# Side-chain swaps in a minibinder against a carbohydrate binding module family 25 protein

The target is a carbohydrate binding module family 25 domain-containing protein.

Target sequence: MTKSLNAFTFSAPIQGVQVKPLKQDGKEIAVRYNGMLNQQGARQVWLHGGFGEGESWQEVKDYLMERTEEGWEQTVDIKDSQLNFCFRDDAQNWDNNSGVNWIYRIT

Starting minibinder, the first reference: GPAVLAASEAEMKKFAATKGARAKFLRQESEDIYLFEFLDKKNNRVAVVFYRAKTGLKVVFEQQQ

Folding the sequences together gives this model.
Amino acid sequence: MTKSLNAFTFSAPIQGVQVKPLKQDGKEIAVRYNGMLNQQGARQVWLHGGFGEGESWQEVKDYLMERTEEGWEQTVDIKDSQLNFCFRDDAQNWDNNSGVNWIYRIT
Amino acid sequence: GPAVLAASEAEMKKFAATKGARAKFLRQESEDIYLFEFLDKKNNRVAVVFYRAKTGLKVVFEQQQ
């Protein structure tokens, strides 16, 4: 019997958001969302993400999230070293973490 | 091992201090990866860090400043 550590698990939440690296290089992640859009009963949630450091997000993309029993989830491939992200629903409501967003960074 | 954990904690305490936070070790996530949370003075979580001890690489989940 081999004693092993579990693979990655979802992080402790920051403002309703958790991440789980899916690969050893950290370049593929699962994101779980349970923030205010979910609490307000959103019927669809999108992750709005872009790359790069600074205020200008590069290659901005919307990722359709899947509703699960644990929250809204999606897998994101990380280009370069930093993903910046926030969330929106299908009614143009946004959760941008009170303007500070969320960051996933490999450094 | 215990020496690797101690070295990793020392590095993460220094890194957390650059963010005005303290580091708390959560668990070893894999053979080479140690998980920390960074807490501000009010004990709010401001970051979660997956630290790869062999290379010093850090995966940081945080809020934008």

All structures here are computer models, and every effect on binding is predicted from them rather than measured.

1. The predicted consequence of V48H is weaker binding. On the binder's third strand, valine rests against target S11. Histidine also reaches target A12 and I14 and hydrogen-bonds to the A12 backbone. The extra contact does not pay off, perhaps because a larger, polar ring is awkward to bury against this target loop.

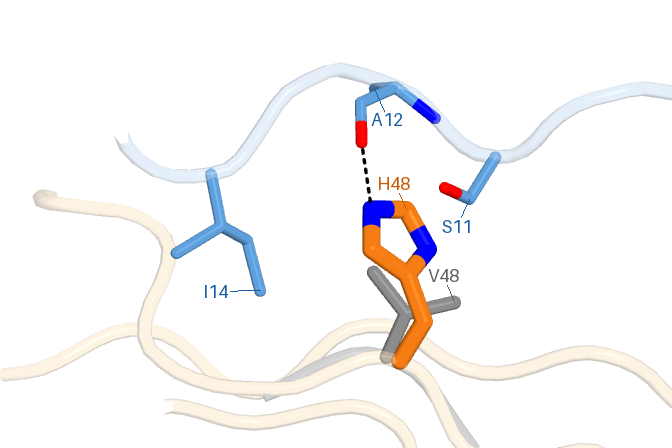
V48H beside target S11, A12 and I14, with the old side chain in gray, the new one in orange and target residues in blue. Here and below, any dashes link polar atoms that lie close in one sampled model; the text goes by what most predictions agree on, which may be fewer bonds.

2. Given F61E and Q64M, the binder is expected to bind far worse. In the reference, F61 on the fourth strand sits among target I14, V17, V19, F85 and W102, while Q64 in the tail makes a backbone hydrogen bond with target V100. The variant cannot be placed reliably on the target. A charge in that hydrophobic pocket is the likely cause, though the swaps are not separated.

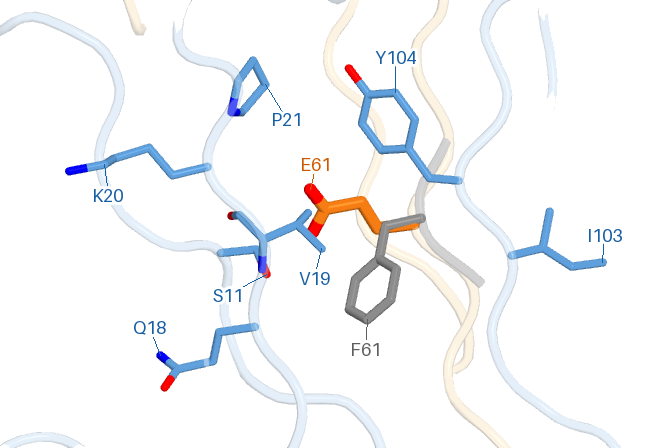
F61E, with the variant laid onto the reference's pose, near target V19, P21, I103 and Y104.

3. The variant with F50L and V60L is predicted to bind about as well as the reference, which stays in place. On the third strand, L50 keeps phenylalanine's contact with target F8 but loses target P21. On the fourth, position 60 bonds to target R105 through its backbone, which leucine does just as valine did. Binder V59 also picks up target I106.

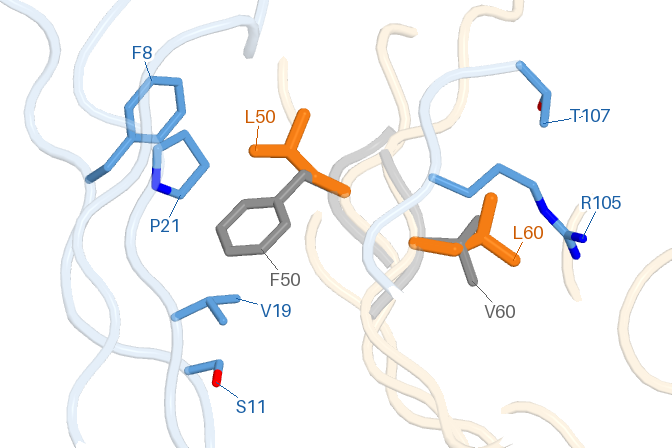
V60L and F50L with target F8, P21, R105 and T107.

4. Within the binder, F50Y leaves predicted affinity about the same. Tyrosine keeps the ring against target F8 and P21, and its hydroxyl bonds to the backbone of target T9, while binder Q63 slips off target V100. The new bond may only repay the cost of taking the hydroxyl out of water.

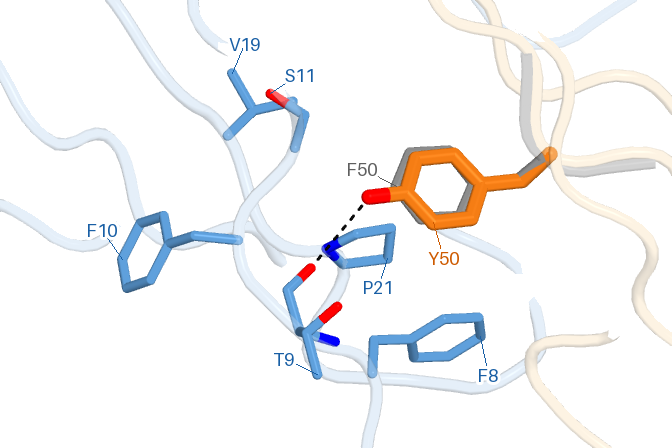
F50Y with target F8, T9 and P21.

5. Together, E29A and R45N weaken modelled binding. E29, on the first strand, lies against target F8 and hydrogen-bonds to the side chain and backbone of target T9, all of which alanine gives up. In a binder loop, N45 retains arginine's bond to the target P13 backbone and its contact with I14, but loses A12. The loss at 29 looks larger, though either swap could contribute.

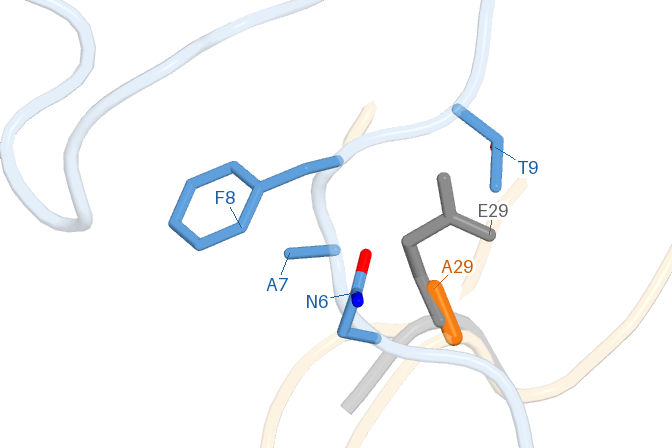
E29A with target N6, A7, F8 and T9.

6. If the binder is given Q63W, it is predicted to bind far worse. Both residues touch target I14 and V100 from the binder's tail, but only glutamine hydrogen-bonds to target N97. Binder E29 also loses target F8, and binder R45 loses target I14, suggesting that the rigid, bulky ring disturbs the wider fit.

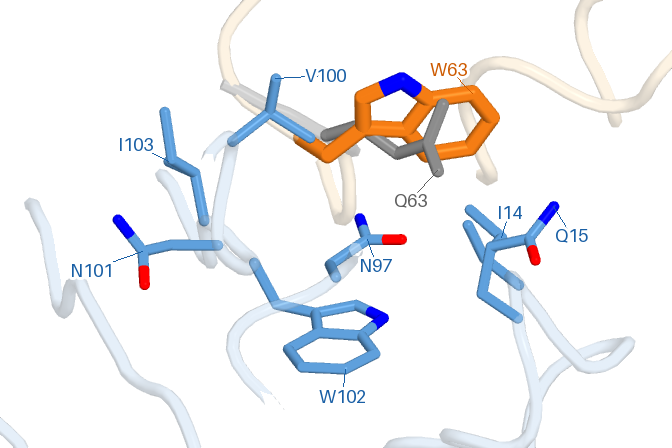
Q63W with target I14, N97 and V100.

7. The variant carrying R45H and F61W binds far worse in the prediction. H45 keeps target A12 but drops I14 and the bond to the P13 backbone. W61 keeps phenylalanine's pocket contacts, adding target I103 and a hydrogen bond to target S11. Nearby, binder E62 and Q63 each lose some contact, so an overfilled pocket may be compounding the loss of arginine.

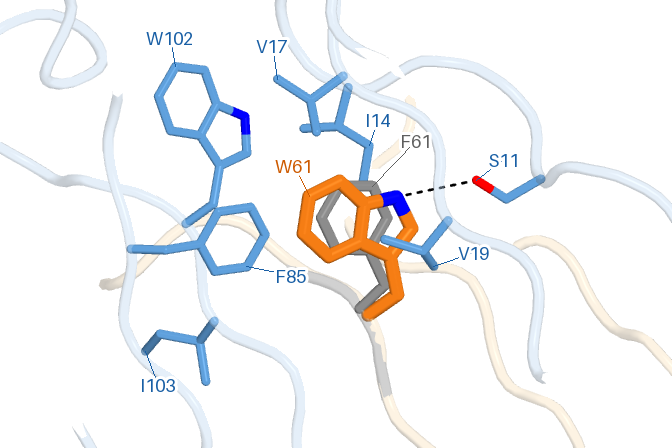
F61W among target S11, I14, V17, V19, F85 and W102.

8. Making L57Q and Q64F has little effect on computed affinity. On the fourth strand, Q57 only grazes target I106, where leucine rested. F64 stays against target I103 but loses V100, backbone bond included. Gains elsewhere may compensate: binder V48 reaches target A12 and I14, and the backbone of binder K58 adds a bond to target T107.

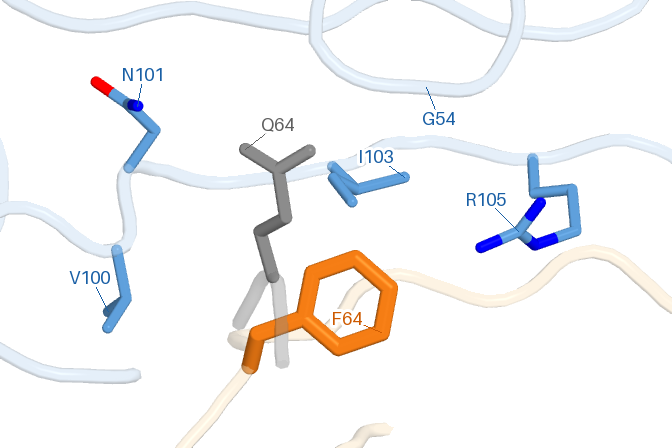
Q64F with target V100, N101 and I103.

9. The expected result of V48L with V60E is much weaker binding. L48 extends from target S11 to A12 and I14, and E60 adds a salt bridge to target R105 while keeping the backbone bond. These contacts look favorable and do not explain the result. Since histidine also fares poorly at 48, crowding there is one possibility.

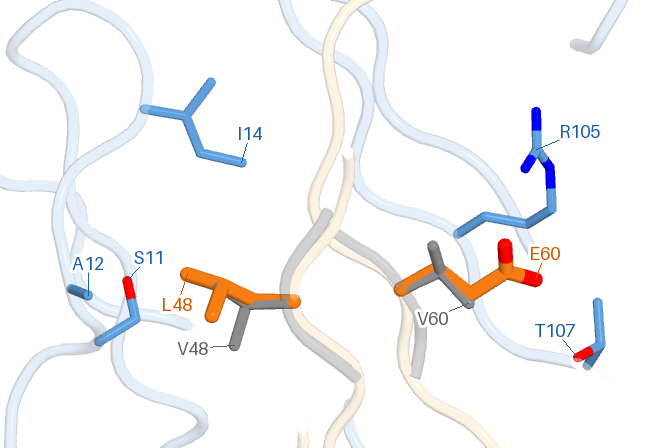
V60E and V48L with target S11, A12, I14 and R105.

10. With R45F alone, the binder is predicted to bind worse. Arginine lies along target A12 and I14 and donates a hydrogen bond to the P13 backbone. Phenylalanine cannot donate that bond and touches only A12. Other contacts shift too, with binder E29 losing its bond to the target T9 backbone. This loop position seems to suit a long, flexible side chain with a polar tip.

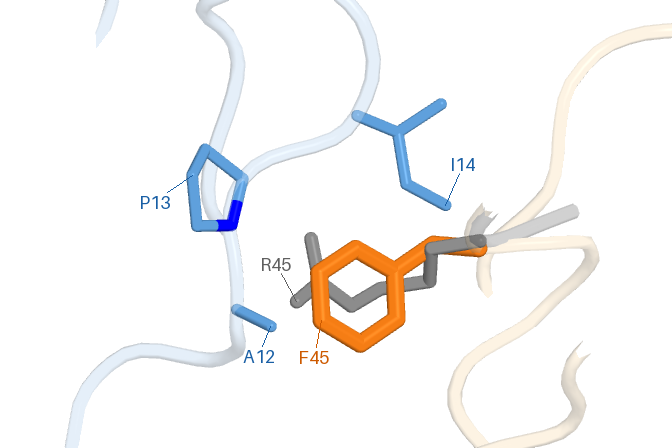
R45F with target A12, P13 and I14.

11. The V60L and F61R variant is modelled as binding far worse. The binder adopts a different pose in which neither residue holds on to the target, so the backbone bond to target R105 and the pocket contacts of position 61 are gone. V60L is tolerated in variant 3, which points to the charged arginine as a poor match for the hydrophobic pocket.

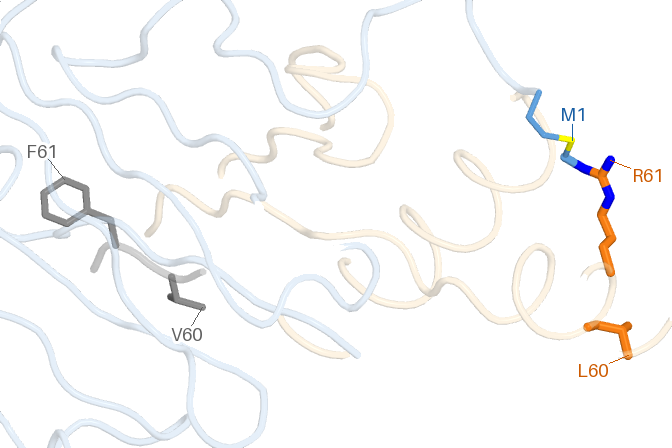
F61R and V60L, with the old binder laid onto the new pose and target M1 drawn.

12. Within the binder, F61L greatly increases predicted affinity. Leucine keeps target I14, V17, V19 and F85, though it falls short of W102 in this model. Binder V48 gains target A12 and I14, and binder L57 gains target D25. A smaller, more flexible hydrophobic group may fill the pocket while letting the rest of the sheet settle closer. This variant becomes the reference.

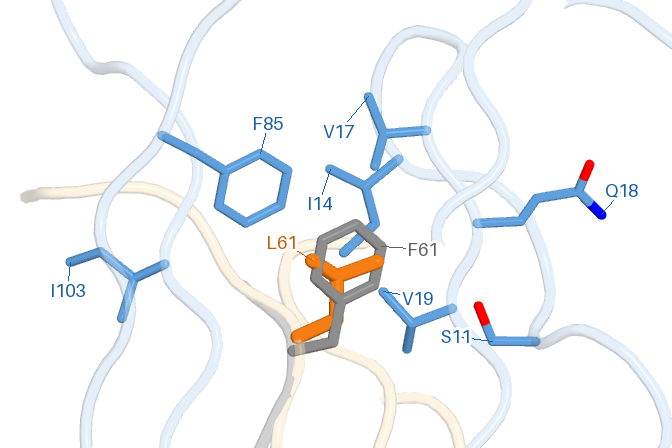
F61L among target I14, V17, V19 and F85.

13. The computed consequence of I33W with Q63M is stronger binding. On the second strand, isoleucine touches only target F8, whereas tryptophan spreads across target L5, F8, P21 and Q24 and hydrogen-bonds to Q24. M63 trades the bond to target N97 for contact with target V100. The added buried surface may outweigh the hydrogen bonds that binder R27 and E29 lose to the target T9 side chain. Both swaps join the reference.

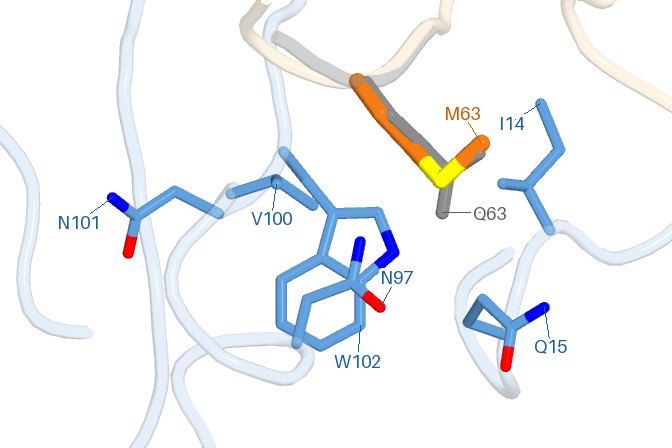
Q63M with target I14, N97 and V100.

14. Given R52N and M63Q, the binder is expected to bind much as before. R52, on the third strand, touches and hydrogen-bonds to target Q24, which the shorter asparagine hardly reaches. Q63 recovers its bond to target N97 and lets go of V100. The bonds to target Q24 may be worth little, as is common where water competes for polar groups.

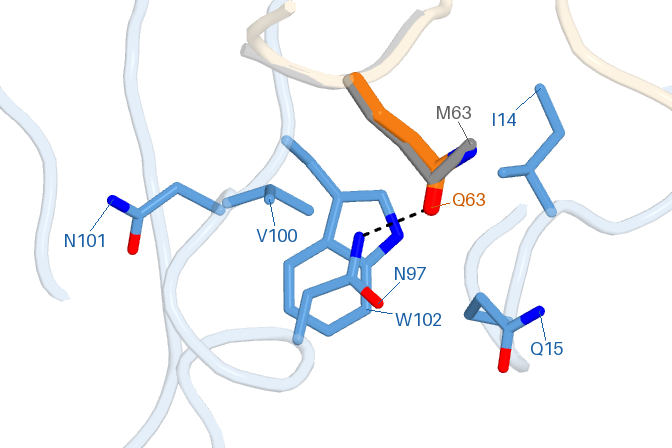
M63Q with target I14, N97 and V100.

15. The R27L and R52L variant is predicted to bind about as well as the reference. On the first strand, L27 gives up arginine's contact with target T9 and its bond to the target F10 backbone, while L52 merely brushes target Q24. Binder E29 regains a bond to target T9, which may offset some of this. Neither arginine appears essential.

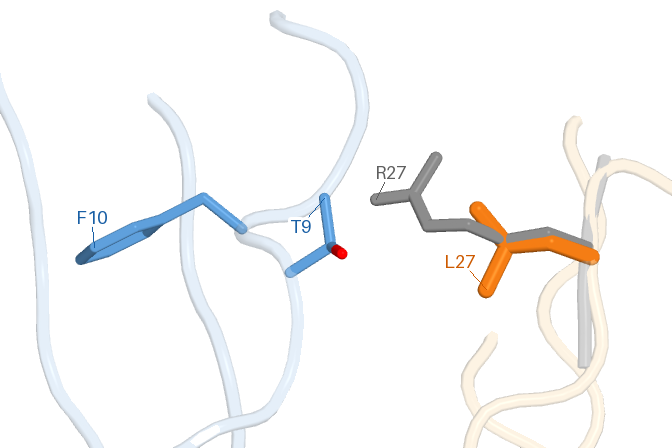
R27L with target T9 and F10.

16. On its own, M63Q leaves modelled affinity essentially unchanged. Glutamine keeps target I14 and exchanges contact with target V100 for the bond to N97, apparently an even trade. Because undoing the methionine makes so little difference, I33W looks responsible for the gain in variant 13. The reference keeps M63.

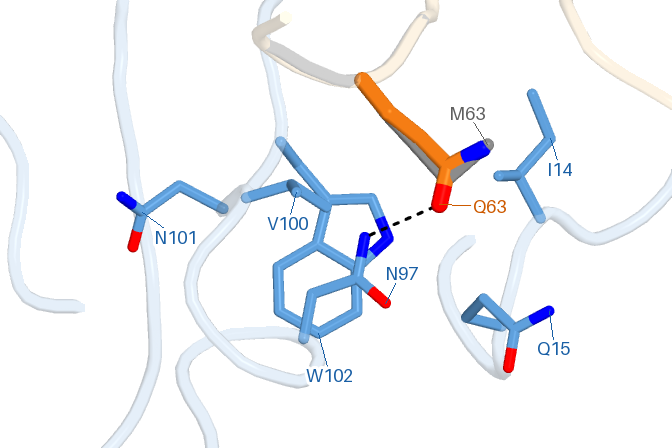
M63Q beside target I14, N97, V100 and W102.

17. Combining V48A and V59L strengthens predicted binding. A48 draws back from target S11, A12 and I14, and binder L35 now meets S11. On the fourth strand, valine at 59 touches only target Y104, while leucine also reaches P21, G26 and I106. Fuller coverage of that largely hydrophobic patch, more room at 48, or both could explain the gain. This variant becomes the reference.

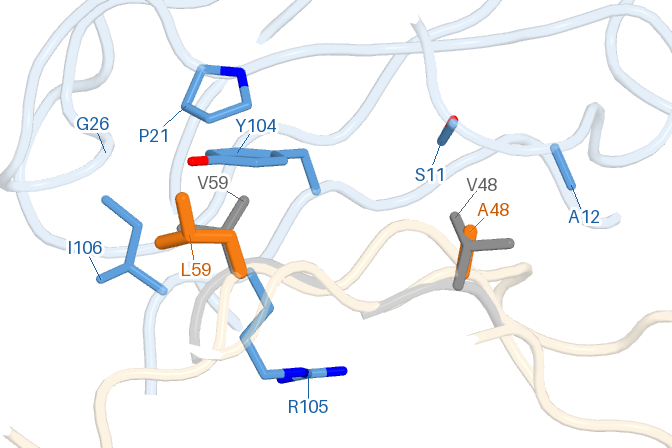
V59L and V48A with target S11, A12, P21, G26, Y104 and I106.

18. If the binder is given E29H and G56A, it is expected to bind far worse. The pose shifts, and H29 ends up loosely near target M36 and Q40, without glutamate's hold on target F8 and T9. On the fourth strand, A56 loses glycine's faint contact with target T107. Losing the T9 bonds may be the cause, but alanine could also strain a backbone shape that suits glycine.

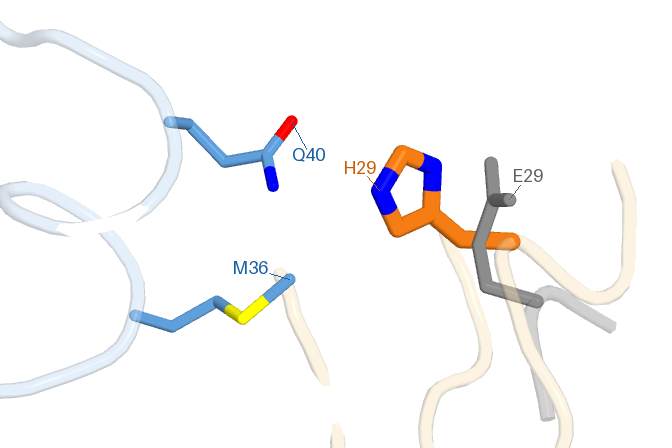
E29H, with the old binder laid onto the new pose, near target M36 and Q40.

19. The E9K variant is predicted to bind about as well as the reference and is not carried forward. Position 9 lies on the binder's helix, where neither glutamate nor lysine makes lasting contact with the target. That probably explains why even a charge reversal has so little effect.

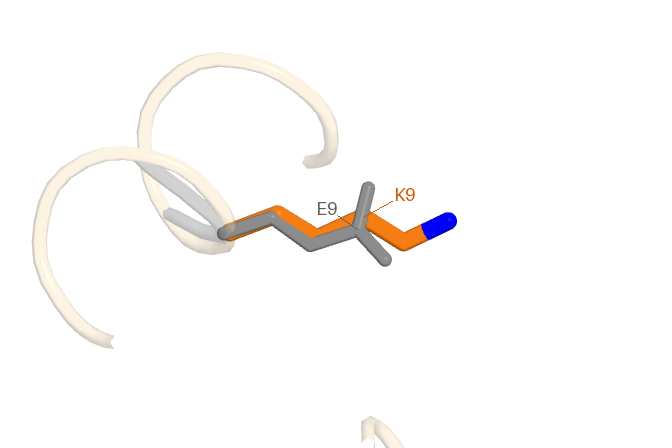
E9K, with no target residue close enough to be drawn.

The best design overall is variant 17, which carries I33W, V48A, V59L, F61L and Q63M. Its interface is modelled with confidence, and it is predicted to bind far better than the starting design.

Its sequence: GPAVLAASEAEMKKFAATKGARAKFLRQESEDWYLFEFLDKKNNRVAAVFYRAKTGLKLVLEMQQ

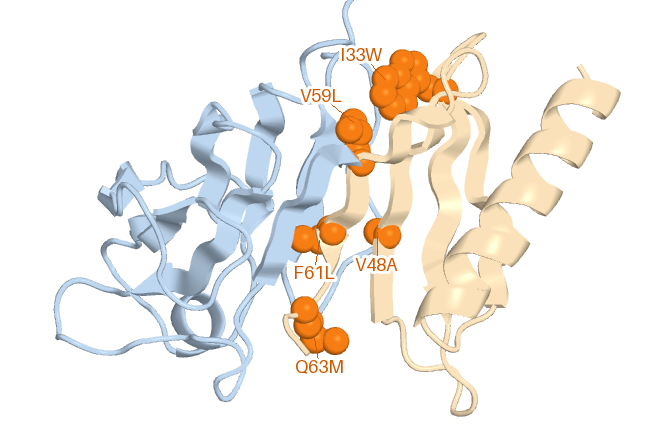
The whole final complex, with the target in pale blue, the binder in pale orange and side chains that differ from the start as orange spheres.

The predictions favor a binder that pairs a strand with the target's own, using backbone hydrogen bonds from binder positions 58, 60, 62 and 64 to target T107, R105, I103 and V100. From that strand, a medium-sized hydrophobic side chain at 61, leucine among those tried, best suits the pocket around target I14, V17, V19 and F85. Leucine at binder 59, covering target P21, Y104 and I106, is favored together with a small alanine at binder 48.

Along the target's N-terminal stretch, the models favor a broad tryptophan at binder 33 against target L5 and F8, glutamate at binder 29 to bond with target T9, and arginine at binder 45 to reach the target P13 backbone. There is more freedom at binder 27, 52 and 57, while 50 tolerates phenylalanine, tyrosine or leucine, and 63 takes methionine or glutamine.

The predictions argue against histidine at binder 48, phenylalanine at 45 and tryptophan at 63. Paired swaps also cast doubt on a charge or tryptophan at 61, leucine at 48 and replacing E29. Several of these add contacts yet lower predicted affinity, so a side chain's fit to its site appears to matter more than how much of the target it touches.